Side-chain preferences of a minibinder against phage tail completion protein R

The surface covered by the binder is one face of a β-sheet, together with the edge of a neighboring helix, on P2 phage tail completion protein R (GpR) from Zymomonas mobilis. Leucine, isoleucine, alanine and methionine side chains form a nonpolar patch on the strands, bordered by charged and polar residues. The binder is a helical protein of 79 residues that meets this surface with its first and fourth helices. All structures and effects on binding described here are computed rather than measured, and they may be mistaken.

Target sequence: MKKSDLLKNLLLQKFAYLQQSPEKLDLIVTGGTVRQIDDNNTNFVISYSVLIAIDDYSTHISLDDLFLLLNDFVHEQQHDLLHEKNNEPYQFEINQLDDDRALMMVRIDLSEIVLVTNDENGNRVAEHQLETSGVIQSETDYISKLIDITGDGGPFQGSINKWHFRA

Starting binder sequence: DDRIERIIRMLKYLIKILKKNNNDEEIIKDLEEVIKLVKQGDEEAIKILKKIIRRADARFRYYLILIFHKVIKFLAKKR

The two are predicted to dock like this:
Amino acid sequence: MKKSDLLKNLLLQKFAYLQQSPEKLDLIVTGGTVRQIDDNNTNFVISYSVLIAIDDYSTHISLDDLFLLLNDFVHEQQHDLLHEKNNEPYQFEINQLDDDRALMMVRIDLSEIVLVTNDENGNRVAEHQLETSGVIQSETDYISKLIDITGDGGPFQGSINKWHFRA
Amino acid sequence: DDRIERIIRMLKYLIKILKKNNNDEEIIKDLEEVIKLVKQGDEEAIKILKKIIRRADARFRYYLILIFHKVIKFLAKKR
């Protein structure tokens, strides 16, 4: 899964403890669902649950740093979770195994769009999508890509396009 | 092996919690058997863990899934 792989890599990059001892991190896809986007193609959405476990976290990982990383990830990759009622994008649990050893567990639900395309040999391939935040620059990039797709350049004409390129 | 010690610690922690709060004797006996089988490197531990996960109170499901995952990884490396 592309988003869960990204999250794993972000955790390894952020925390030296996990980079030095990658066996202390488990990231497990526990289940999910698949749904069609529409009837005219084979594209689909995967919604899946992820369990993140960090062994012996309490002396090695700041909870504030972990929660900030998770909040940034949700803001960038799962913006839909910020708009839900209750606004609880993930859940955590701490198990104090003994006086010195605590286990951190996080549960997060992810979803990603999968676009089905053909490779250069005509084989069907699944291309998992990441999300970006909808900033004004992204809207400008979207419009520019629309012009390129049409191939004539005629529909998007006038001064607005020149204003965006100047900015 | 630090991994087997962690697995045993997690299993014992759950047994302690169950004895204190739930006293489900069948699950406790199965968890004690899992400890024995993991120490022996016996893959039968996996079958018993699957049975426990299907029966477990929802409070412990993800903790048990994590134990299950760690046991699979540990037994795969012992081959």
């Amino acid at each position: 899964m592309k988003k869960s792989d990204l999250l794993k890599n972000l955790l390894l990059q952020k925390f030296a403890y996990l980079q030095q001892s990658p066996e202390k991190l488990d990231l497990i896809v526990t289940g999910g669902t698949v749904r069609q986007i529409d009837d005219n193609n084979t594209n689909f959405v995967i919604s899946y649950s992820v369990l993140i476990a960090i062994d012996d976290y309490s002396t090695h990982i700041s909870l504030d740093d972990l929660f900030l990383l998770l909040n940034d990830f949700v803001h960038e990759q799962q913006h839909d979770l910020l708009h839900e009622k209750n606004n609880e994008p993930y859940q955590f649990e701490i198990n104090q195994l003994d006086d010195d050893r605590a286990l951190m567990m996080v549960r997060i639900d992810l979803s990603e769009i999968v676009l089905v395309t053909n490779d250069e040999n005509g084989n069907r391939v699944a291309e998992h999508q990441l999300e970006t935040s909808g900033v004004i620059q992204s809207e400008t990039d979207y419009i520019s890509k629309l012009i390129d797709i049409t191939g004539d350049g005629g529909p998007f004409q006038g001064s607005i396009n020149k204003w965006h390129f100047r900015a | 092996d630090d991994r087997i010690e962690r697995i045993i610690r997690m299993l014992k922690y759950l047994i302690k919690i169950l004895k204190k709060n739930n006293n489900d004797e069948e699950i406790i006996k199965d968890l004690e058997e899992v400890i024995k089988l993991v120490k022996q490197g016996d893959e039968e531990a996996i079958k018993i863990l699957k049975k426990i996960i299907r029966r477990a109170d929802a409070r412990f499901r993800y903790y048990l899934i994590l134990i299950f995952h760690k046991v699979i990884k540990f037994l795969a490396k012992k081959r």

On helix 1 of the starting binder, Arg6 forms salt bridges with target Asp55 and Asp56, and Arg9 pairs with target Asp98, although both arginines lie near the positive charge of target Arg101. Binder Tyr13 rests along target Asn95, Gln96 and Leu97. On helix 4, Tyr62, Tyr63 and Leu66 cover the nonpolar patch, while His69, Lys70 and Lys73 gather around target Asp26. Each variant applies a set of swaps to the running best, which is initially this design. Swaps always refer to binder positions.

The variant R6F+Y13L+L66K is predicted to be strongly deleterious. It has no reliable modelled placement on the target, so only the earlier contacts can guide interpretation. Phenylalanine cannot keep the salt bridges of binder Arg6, and leucine cannot supply the hydrogen bond from binder Tyr13 to target Asn95. Lysine also brings a charge to the spot where binder Leu66 meets target Ala53, Leu103 and Met105. Any of these could be costly.

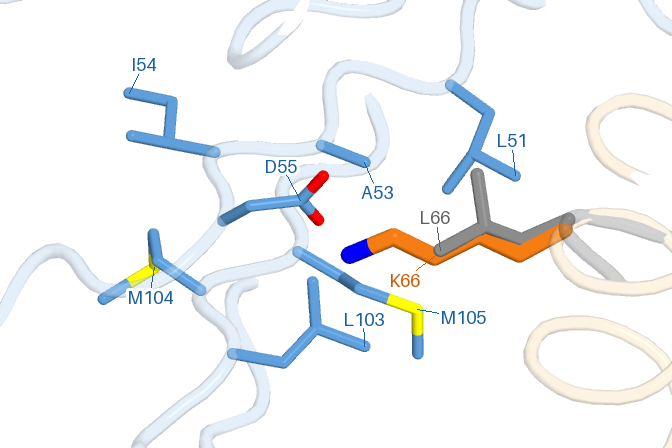
L66K is laid onto the earlier design's pose near target Ala53, Leu103 and Met105, with the old side chain in gray, the new one in orange and target residues in blue. Only one of the repeated predictions is pictured each time, with dashes for its possible hydrogen bonds; only those that persist from model to model count as bonds in the text.

Y13F+K73G is heavily disfavored by the calculation. Binder Phe13 lies against the same target residues as the tyrosine but, lacking a hydroxyl, loses the hydrogen bond to Asn95. Glycine at position 73 removes a salt bridge to target Asp26, and binder His69 also lets go of that aspartate. The loss of polar contacts on both helices is a plausible cause, and glycine may additionally loosen helix 4.

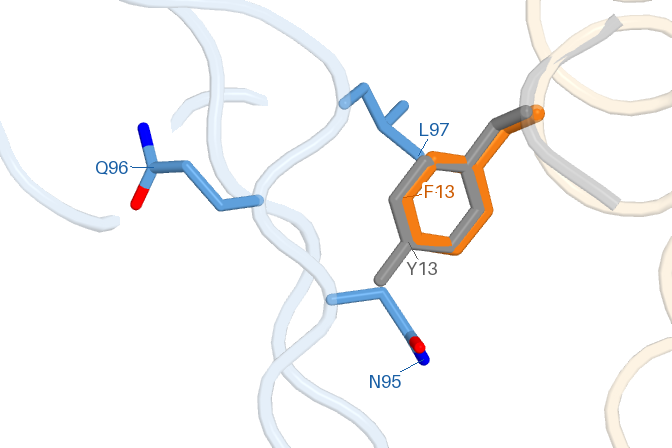
Y13F is shown beside target Asn95, Gln96 and Leu97.

For R9E+Y63F+K73L, the predicted effect is large and negative. Binder Glu9 forms a salt bridge with target Arg101, but gives up the arginine's contacts with target Leu97 and Asp98. Binder Phe63 stays on the nonpolar patch, while both it and Tyr13 lose touch with target Asn95. Binder Leu73 makes no lasting contact in place of the bridge to target Asp26. The new charge pair apparently cannot offset these losses.

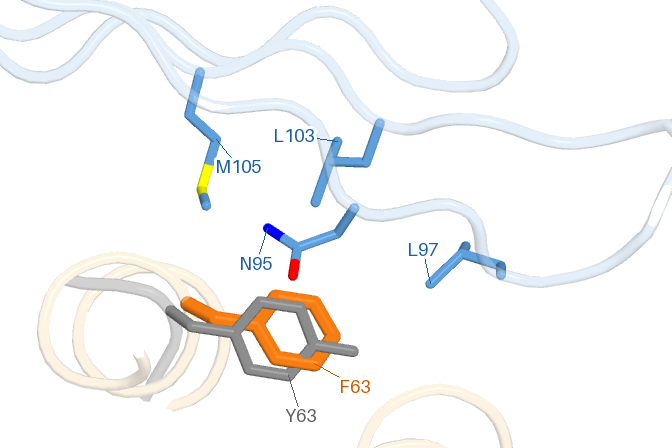
Y63F is shown with target Asn95, Leu97, Leu103 and Met105.

R6H+Y63A is predicted to diminish binding sharply, and the calculation finds no dependable arrangement of the complex. Histidine is shorter than arginine and mostly uncharged, which probably makes it a poorer partner for target Asp55 and Asp56. Alanine removes nearly all of the side chain with which binder Tyr63 covers target Leu97, Leu103 and Met105. The two effects cannot be separated.

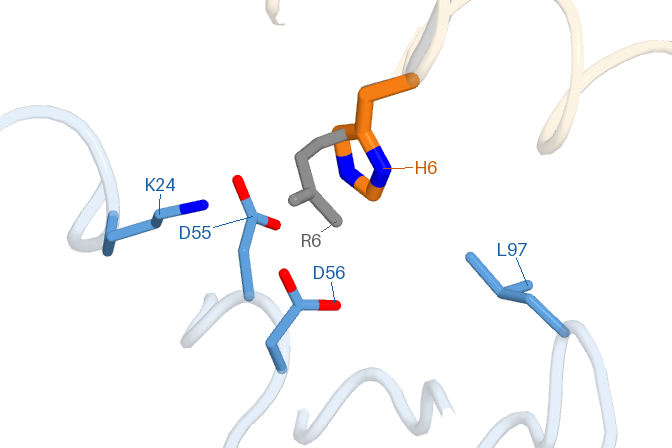
R6H is superimposed on the earlier design's pose near target Lys24, Asp55, Asp56 and Leu97.

The calculation disfavors R6E+M10L+L66I. Binder Glu6 still touches target Asp55, but now sets one negative charge against another where there had been a salt bridge. Binder Leu10 sits more firmly on target Leu97 than the methionine does. Binder Ile66 keeps target Ala53 and Met105 and exchanges Asp26 and Leu103 for Leu51. Charge repulsion is the most evident liability, though the shifted packing may contribute.

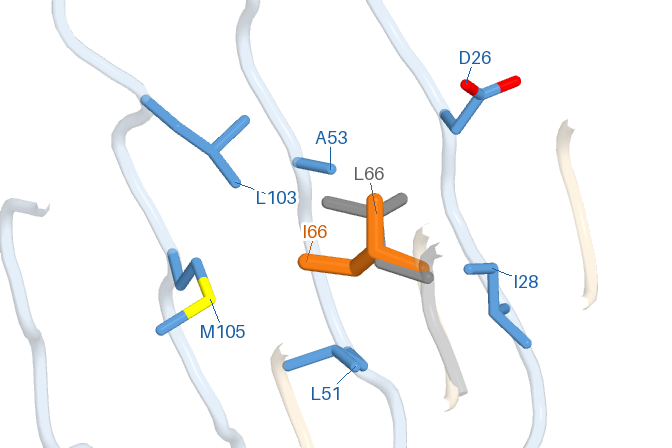
L66I is shown among target Asp26, Leu51, Ala53, Leu103 and Met105.

Y13F+Y62R+K70H is predicted to be highly deleterious, and its position on the target is too uncertain to yield contacts. In the running best, binder Tyr62 lies against target Leu51 and Arg107, so an arginine there may be repelled by the latter. Histidine is unlikely to preserve the salt bridges from binder Lys70 to target Asp26 and Asp55, and the hydroxyl at binder position 13 is again missing.

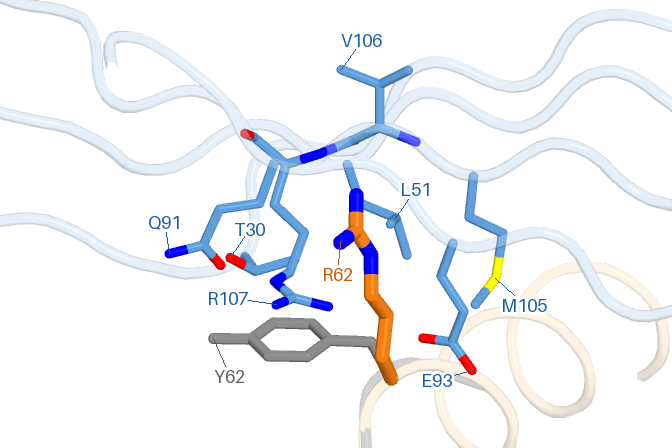
Y62R is laid onto the earlier design's pose near target Leu51, Glu93, Met105 and Arg107.

With R9Y+I65K+L66M, the predicted effect is strongly negative. No trustworthy binding geometry emerges. Tyrosine removes the charge that pairs binder Arg9 with target Asp98, lysine replaces an isoleucine that only grazes target Thr30, and methionine puts a more flexible chain over the nonpolar patch. The earlier contacts do not reveal which change matters most.

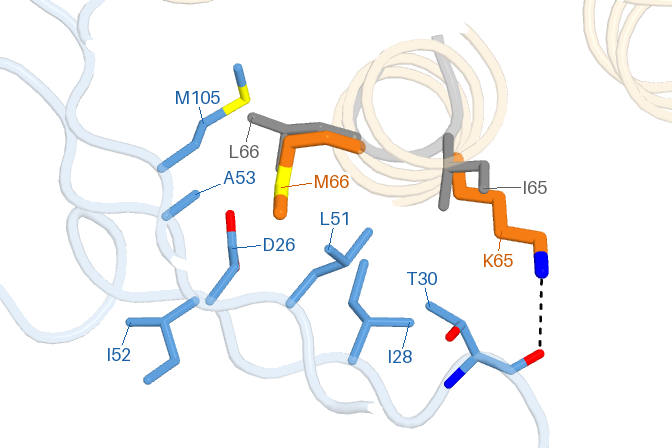
L66M and I65K are shown with target Ile28, Thr30, Leu51, Ala53 and Met105.

R9Y+I65P is predicted to diminish binding greatly, and the modelled complex is again unreliable. Although binder Ile65 contributes little direct contact, proline lacks the backbone amide hydrogen that a helix needs and could distort helix 4 right beside Leu66. This variant shares R9Y with the preceding one, however, so the tyrosine may be responsible in both.

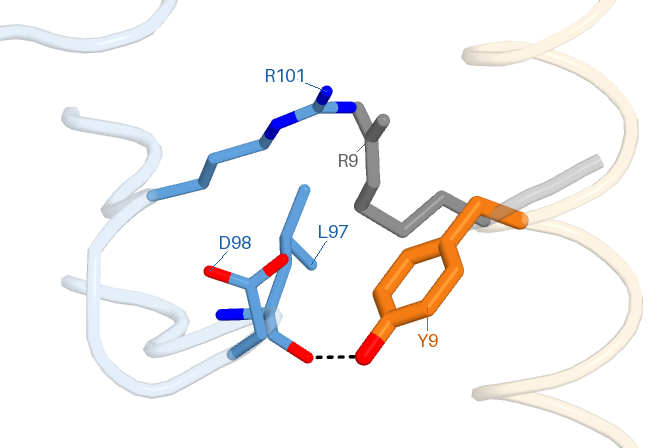
R9Y is shown beside target Leu97, Asp98 and Arg101.

The pair M10Q+Y13I is strongly disfavored by the calculation, which cannot place the binder with any certainty. Glutamine introduces a polar amide where binder Met10 brushes target Leu97 and Leu103. Isoleucine has neither the flat ring that binder Tyr13 lays along the target strand nor its hydroxyl for Asn95. Together they probably weaken the hold of helix 1.

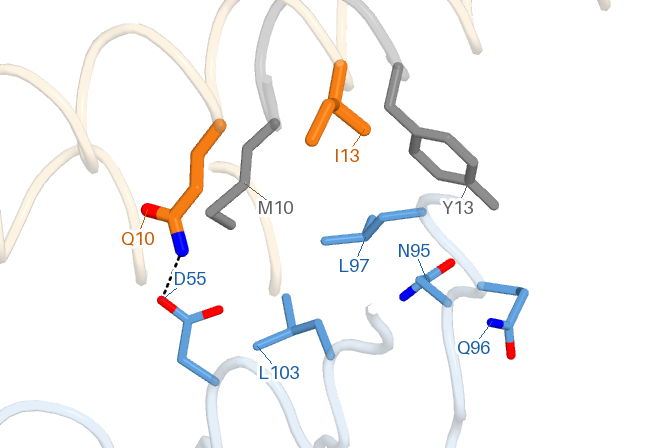
Y13I and M10Q are shown with target Asn95, Gln96, Leu97 and Leu103.

K70I+K73F has a large negative predicted effect and leaves no credible docked structure. Both binder lysines form salt bridges with target Asp26 in the running best, and Lys70 also reaches target Asp55. Nonpolar replacements offer these carboxylates neither charge nor hydrogen bonds. The result suggests that this acidic edge prefers positive partners, without showing which lysine is more important.

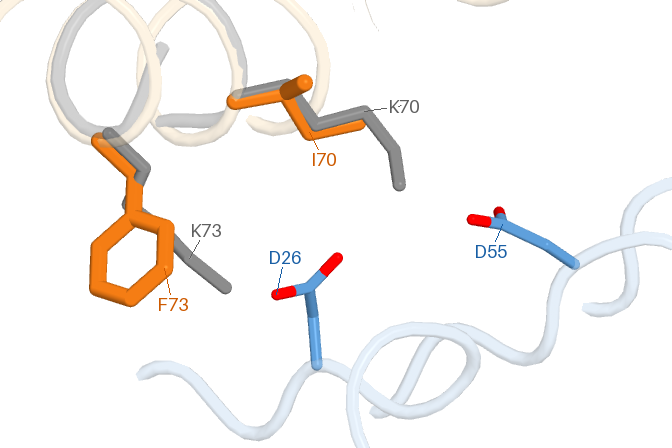
K70I and K73F are superimposed on the earlier design's pose next to target Asp26 and Asp55.

R9D+M10F is predicted to be severely deleterious. Binder Asp9 pairs with target Arg101 but also lies near the like charge of target Asp98, and binder Phe10 presses on target Leu97 and Leu103. Elsewhere, binder Tyr63 gains a hydrogen bond to target Glu93 and binder Ile65 settles against target Thr30, while packing on target Asp55, Asn95 and Gln96 is reduced. Repulsion or crowding may be involved, but these mixed changes do not readily explain so large a decline.

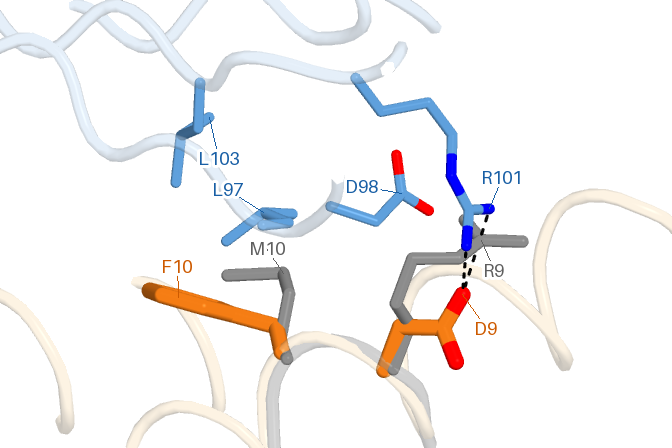
R9D and M10F are shown with target Leu97, Asp98, Arg101 and Leu103.

R9T+Y63L is predicted to boost binding and becomes the running best. Both new side chains are smaller and make only light contact with the target. Threonine removes the positive charge that binder Arg9 held near target Arg101, and the surrounding pairs rearrange. Binder Glu5 now bridges to target Arg101, while binder Arg6 lies against that arginine and trades target Asp56 for Asp98. Some packing is lost, including that of binder Leu66 on target Met105. A better arrangement of charges may account for the gain, but neither swap is tested alone. Both are carried forward.

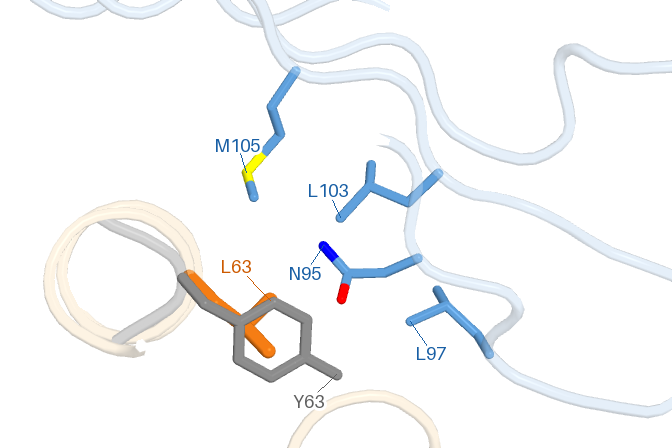
Y63L is shown with target Asn95, Leu97, Leu103 and Met105.

On this new background, M10T+L66F is disfavored by the calculation. Binder Thr10 stays on target Leu97 and adds a hydrogen bond to target Arg101, while binder Phe66 keeps target Ala53 and Leu103 but leaves Asp26. The recently acquired salt bridge of binder Glu5 disappears, and binder Arg6 returns from target Asp98 to Asp56. This reversal may outweigh the added contacts, or the larger ring may fit the patch less well than leucine.

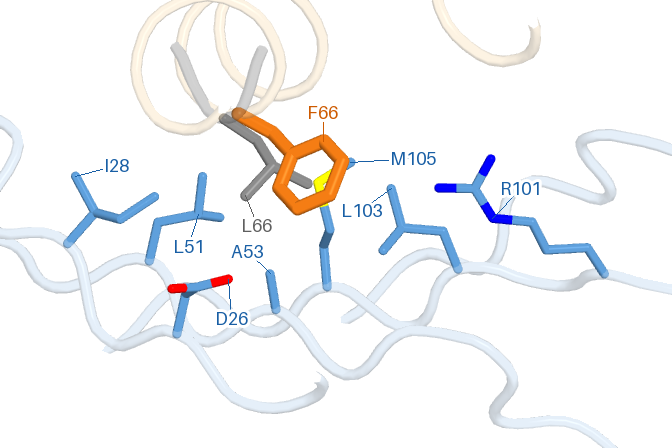
L66F is shown among target Asp26, Ile28, Ala53, Leu103 and Met105.

The predicted effect of H69I+K70Y is strongly negative. Binder Ile69 retains contact with target Ile28 but cannot hydrogen-bond to target Asp26 as histidine does. Binder Tyr70 lies against that aspartate and offers it a neutral hydrogen bond in place of a salt bridge. On helix 1, the bridges to target Arg101 and Asp98 are also lost. Weaker polar support for Asp26 is a likely factor, possibly with consequences across the interface.

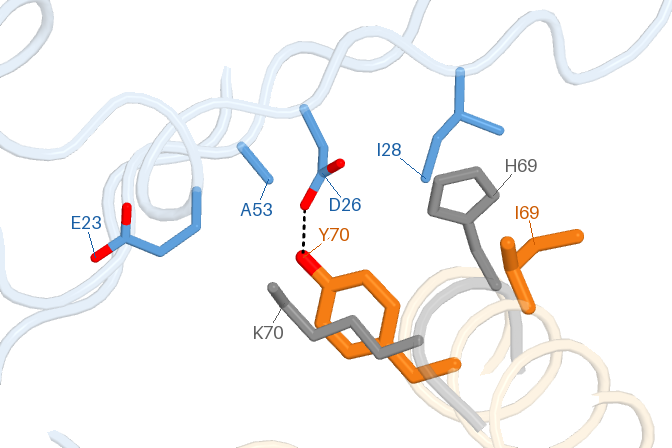
K70Y and H69I are shown with target Glu23, Asp26, Ile28 and Ala53.

Y13H+V71A is predicted to diminish binding. Binder His13 preserves the hydrogen bond to target Asn95 and the packing on Asn95 and Leu97, and it bonds to the backbone of target Gln96 instead of resting against that residue. Binder position 71 makes no persistent contact as either valine or alanine. The contacts give no clear explanation, and the cost could come from the smaller ring or from a change within the binder.

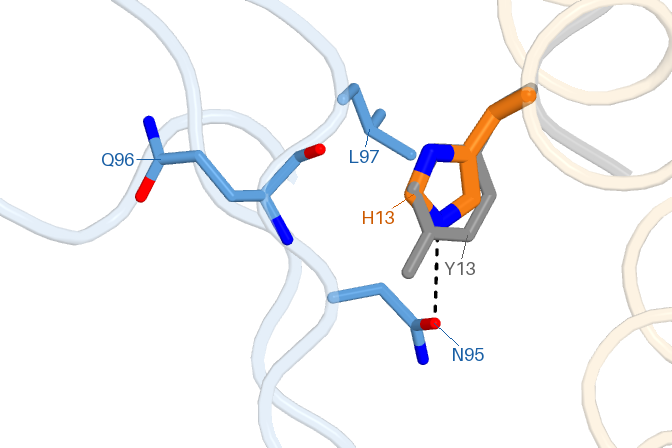
Y13H is shown beside target Asn95, Gln96 and Leu97.

K16R+Y62N+F68L is predicted to be beneficial, and all three swaps pass into the running best. Binder Arg16 donates a hydrogen bond to the backbone of target Leu97, whereas the lysine had no stable partner. Binder Asn62 keeps contact with target Leu51, adds Met105, and hydrogen-bonds to target Glu93 and Arg107. An amide can both donate and accept, which suits these oppositely charged neighbors. Binder Ile65 also gains contact with target Leu51, while position 68 remains out of steady contact. The new hydrogen bonds plausibly explain the improvement, although the share of each swap is unknown.

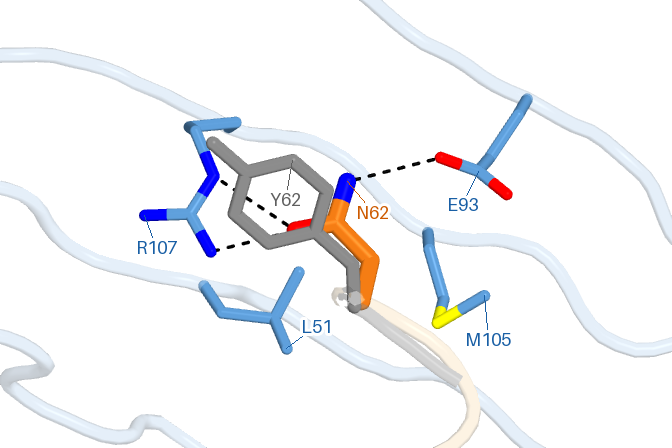
Y62N is shown with target Leu51, Glu93, Met105 and Arg107.

R6Y+M10L+Y13H is predicted to be roughly neutral, so the running best is unchanged. Binder Tyr6 gives up the salt bridges to target Asp55 and Asp98, but hydrogen-bonds to Asp55, touches Leu97 and avoids repulsion from target Lys24 and Arg101. Binder Leu10 stays on target Leu97, and binder His13 keeps the hydrogen bond to target Asn95. On helix 4, Leu66 regains target Met105 and Lys70 regains target Asp55. Gains and losses appear to cancel.

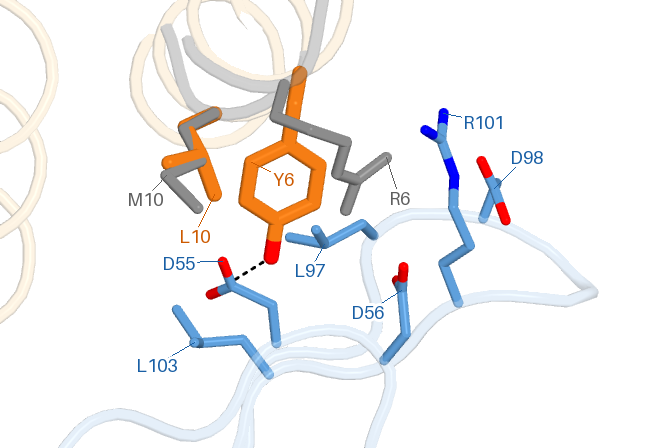
R6Y and M10L are shown with target Asp55, Leu97, Asp98, Arg101 and Leu103.

The best design overall is therefore R9T+K16R+Y62N+Y63L+F68L. It is predicted to bind better than the starting design, and its interface is modelled with confidence.

Final binder sequence: DDRIERIITMLKYLIRILKKNNNDEEIIKDLEEVIKLVKQGDEEAIKILKKIIRRADARFRNLLILILHKVIKFLAKKR

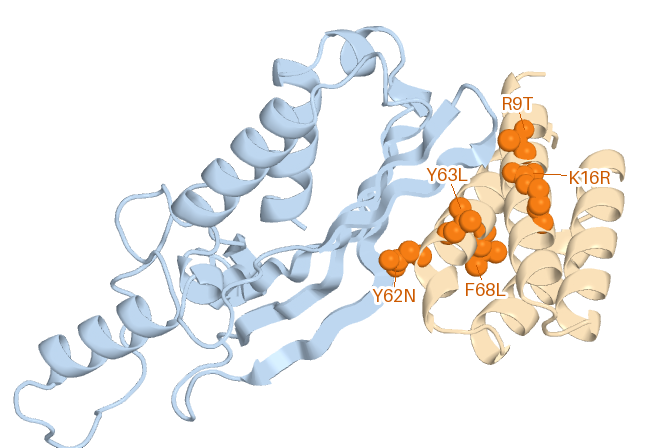
The whole final complex is shown with the target in pale blue, the binder in pale orange and the side chains that differ from the start as orange spheres.

Against this target, the predictions favor moderately sized nonpolar side chains over the middle of the sheet, surrounded by well-matched polar groups. Because every variant combines swaps, the preferences at single positions remain inferences. On binder helix 4, Leu63, Ile65 and Leu66 together cover target Ile28, Leu51, Ala53, Leu103 and Met105, and every variant that replaces Ile65 or Leu66 is disfavored. At one side of this patch, the predictions favor an amide at binder position 62 to link target Glu93 and Arg107. At the other, they favor hydrogen-bond donors and positive charge around target Asp26, as supplied by binder His69, Lys70 and Lys73.

On binder helix 1, the predictions favor tyrosine at position 13 for its packing and its hydrogen bond to target Asn95, methionine or perhaps leucine at position 10 against target Leu97, and arginine at position 16 to reach that residue's backbone. The mixed charges of target Asp55, Asp98 and Arg101 are best met by binder Glu5 and Arg6 with a small neutral residue at position 9, although Tyr6 and His13 are tolerated in one combination. The calculations argue against acidic residues at binder positions 6 and 9, a charge or a very small side chain over the nonpolar patch, proline or glycine in helix 4, and swaps that deprive target Asp26 of its polar partners.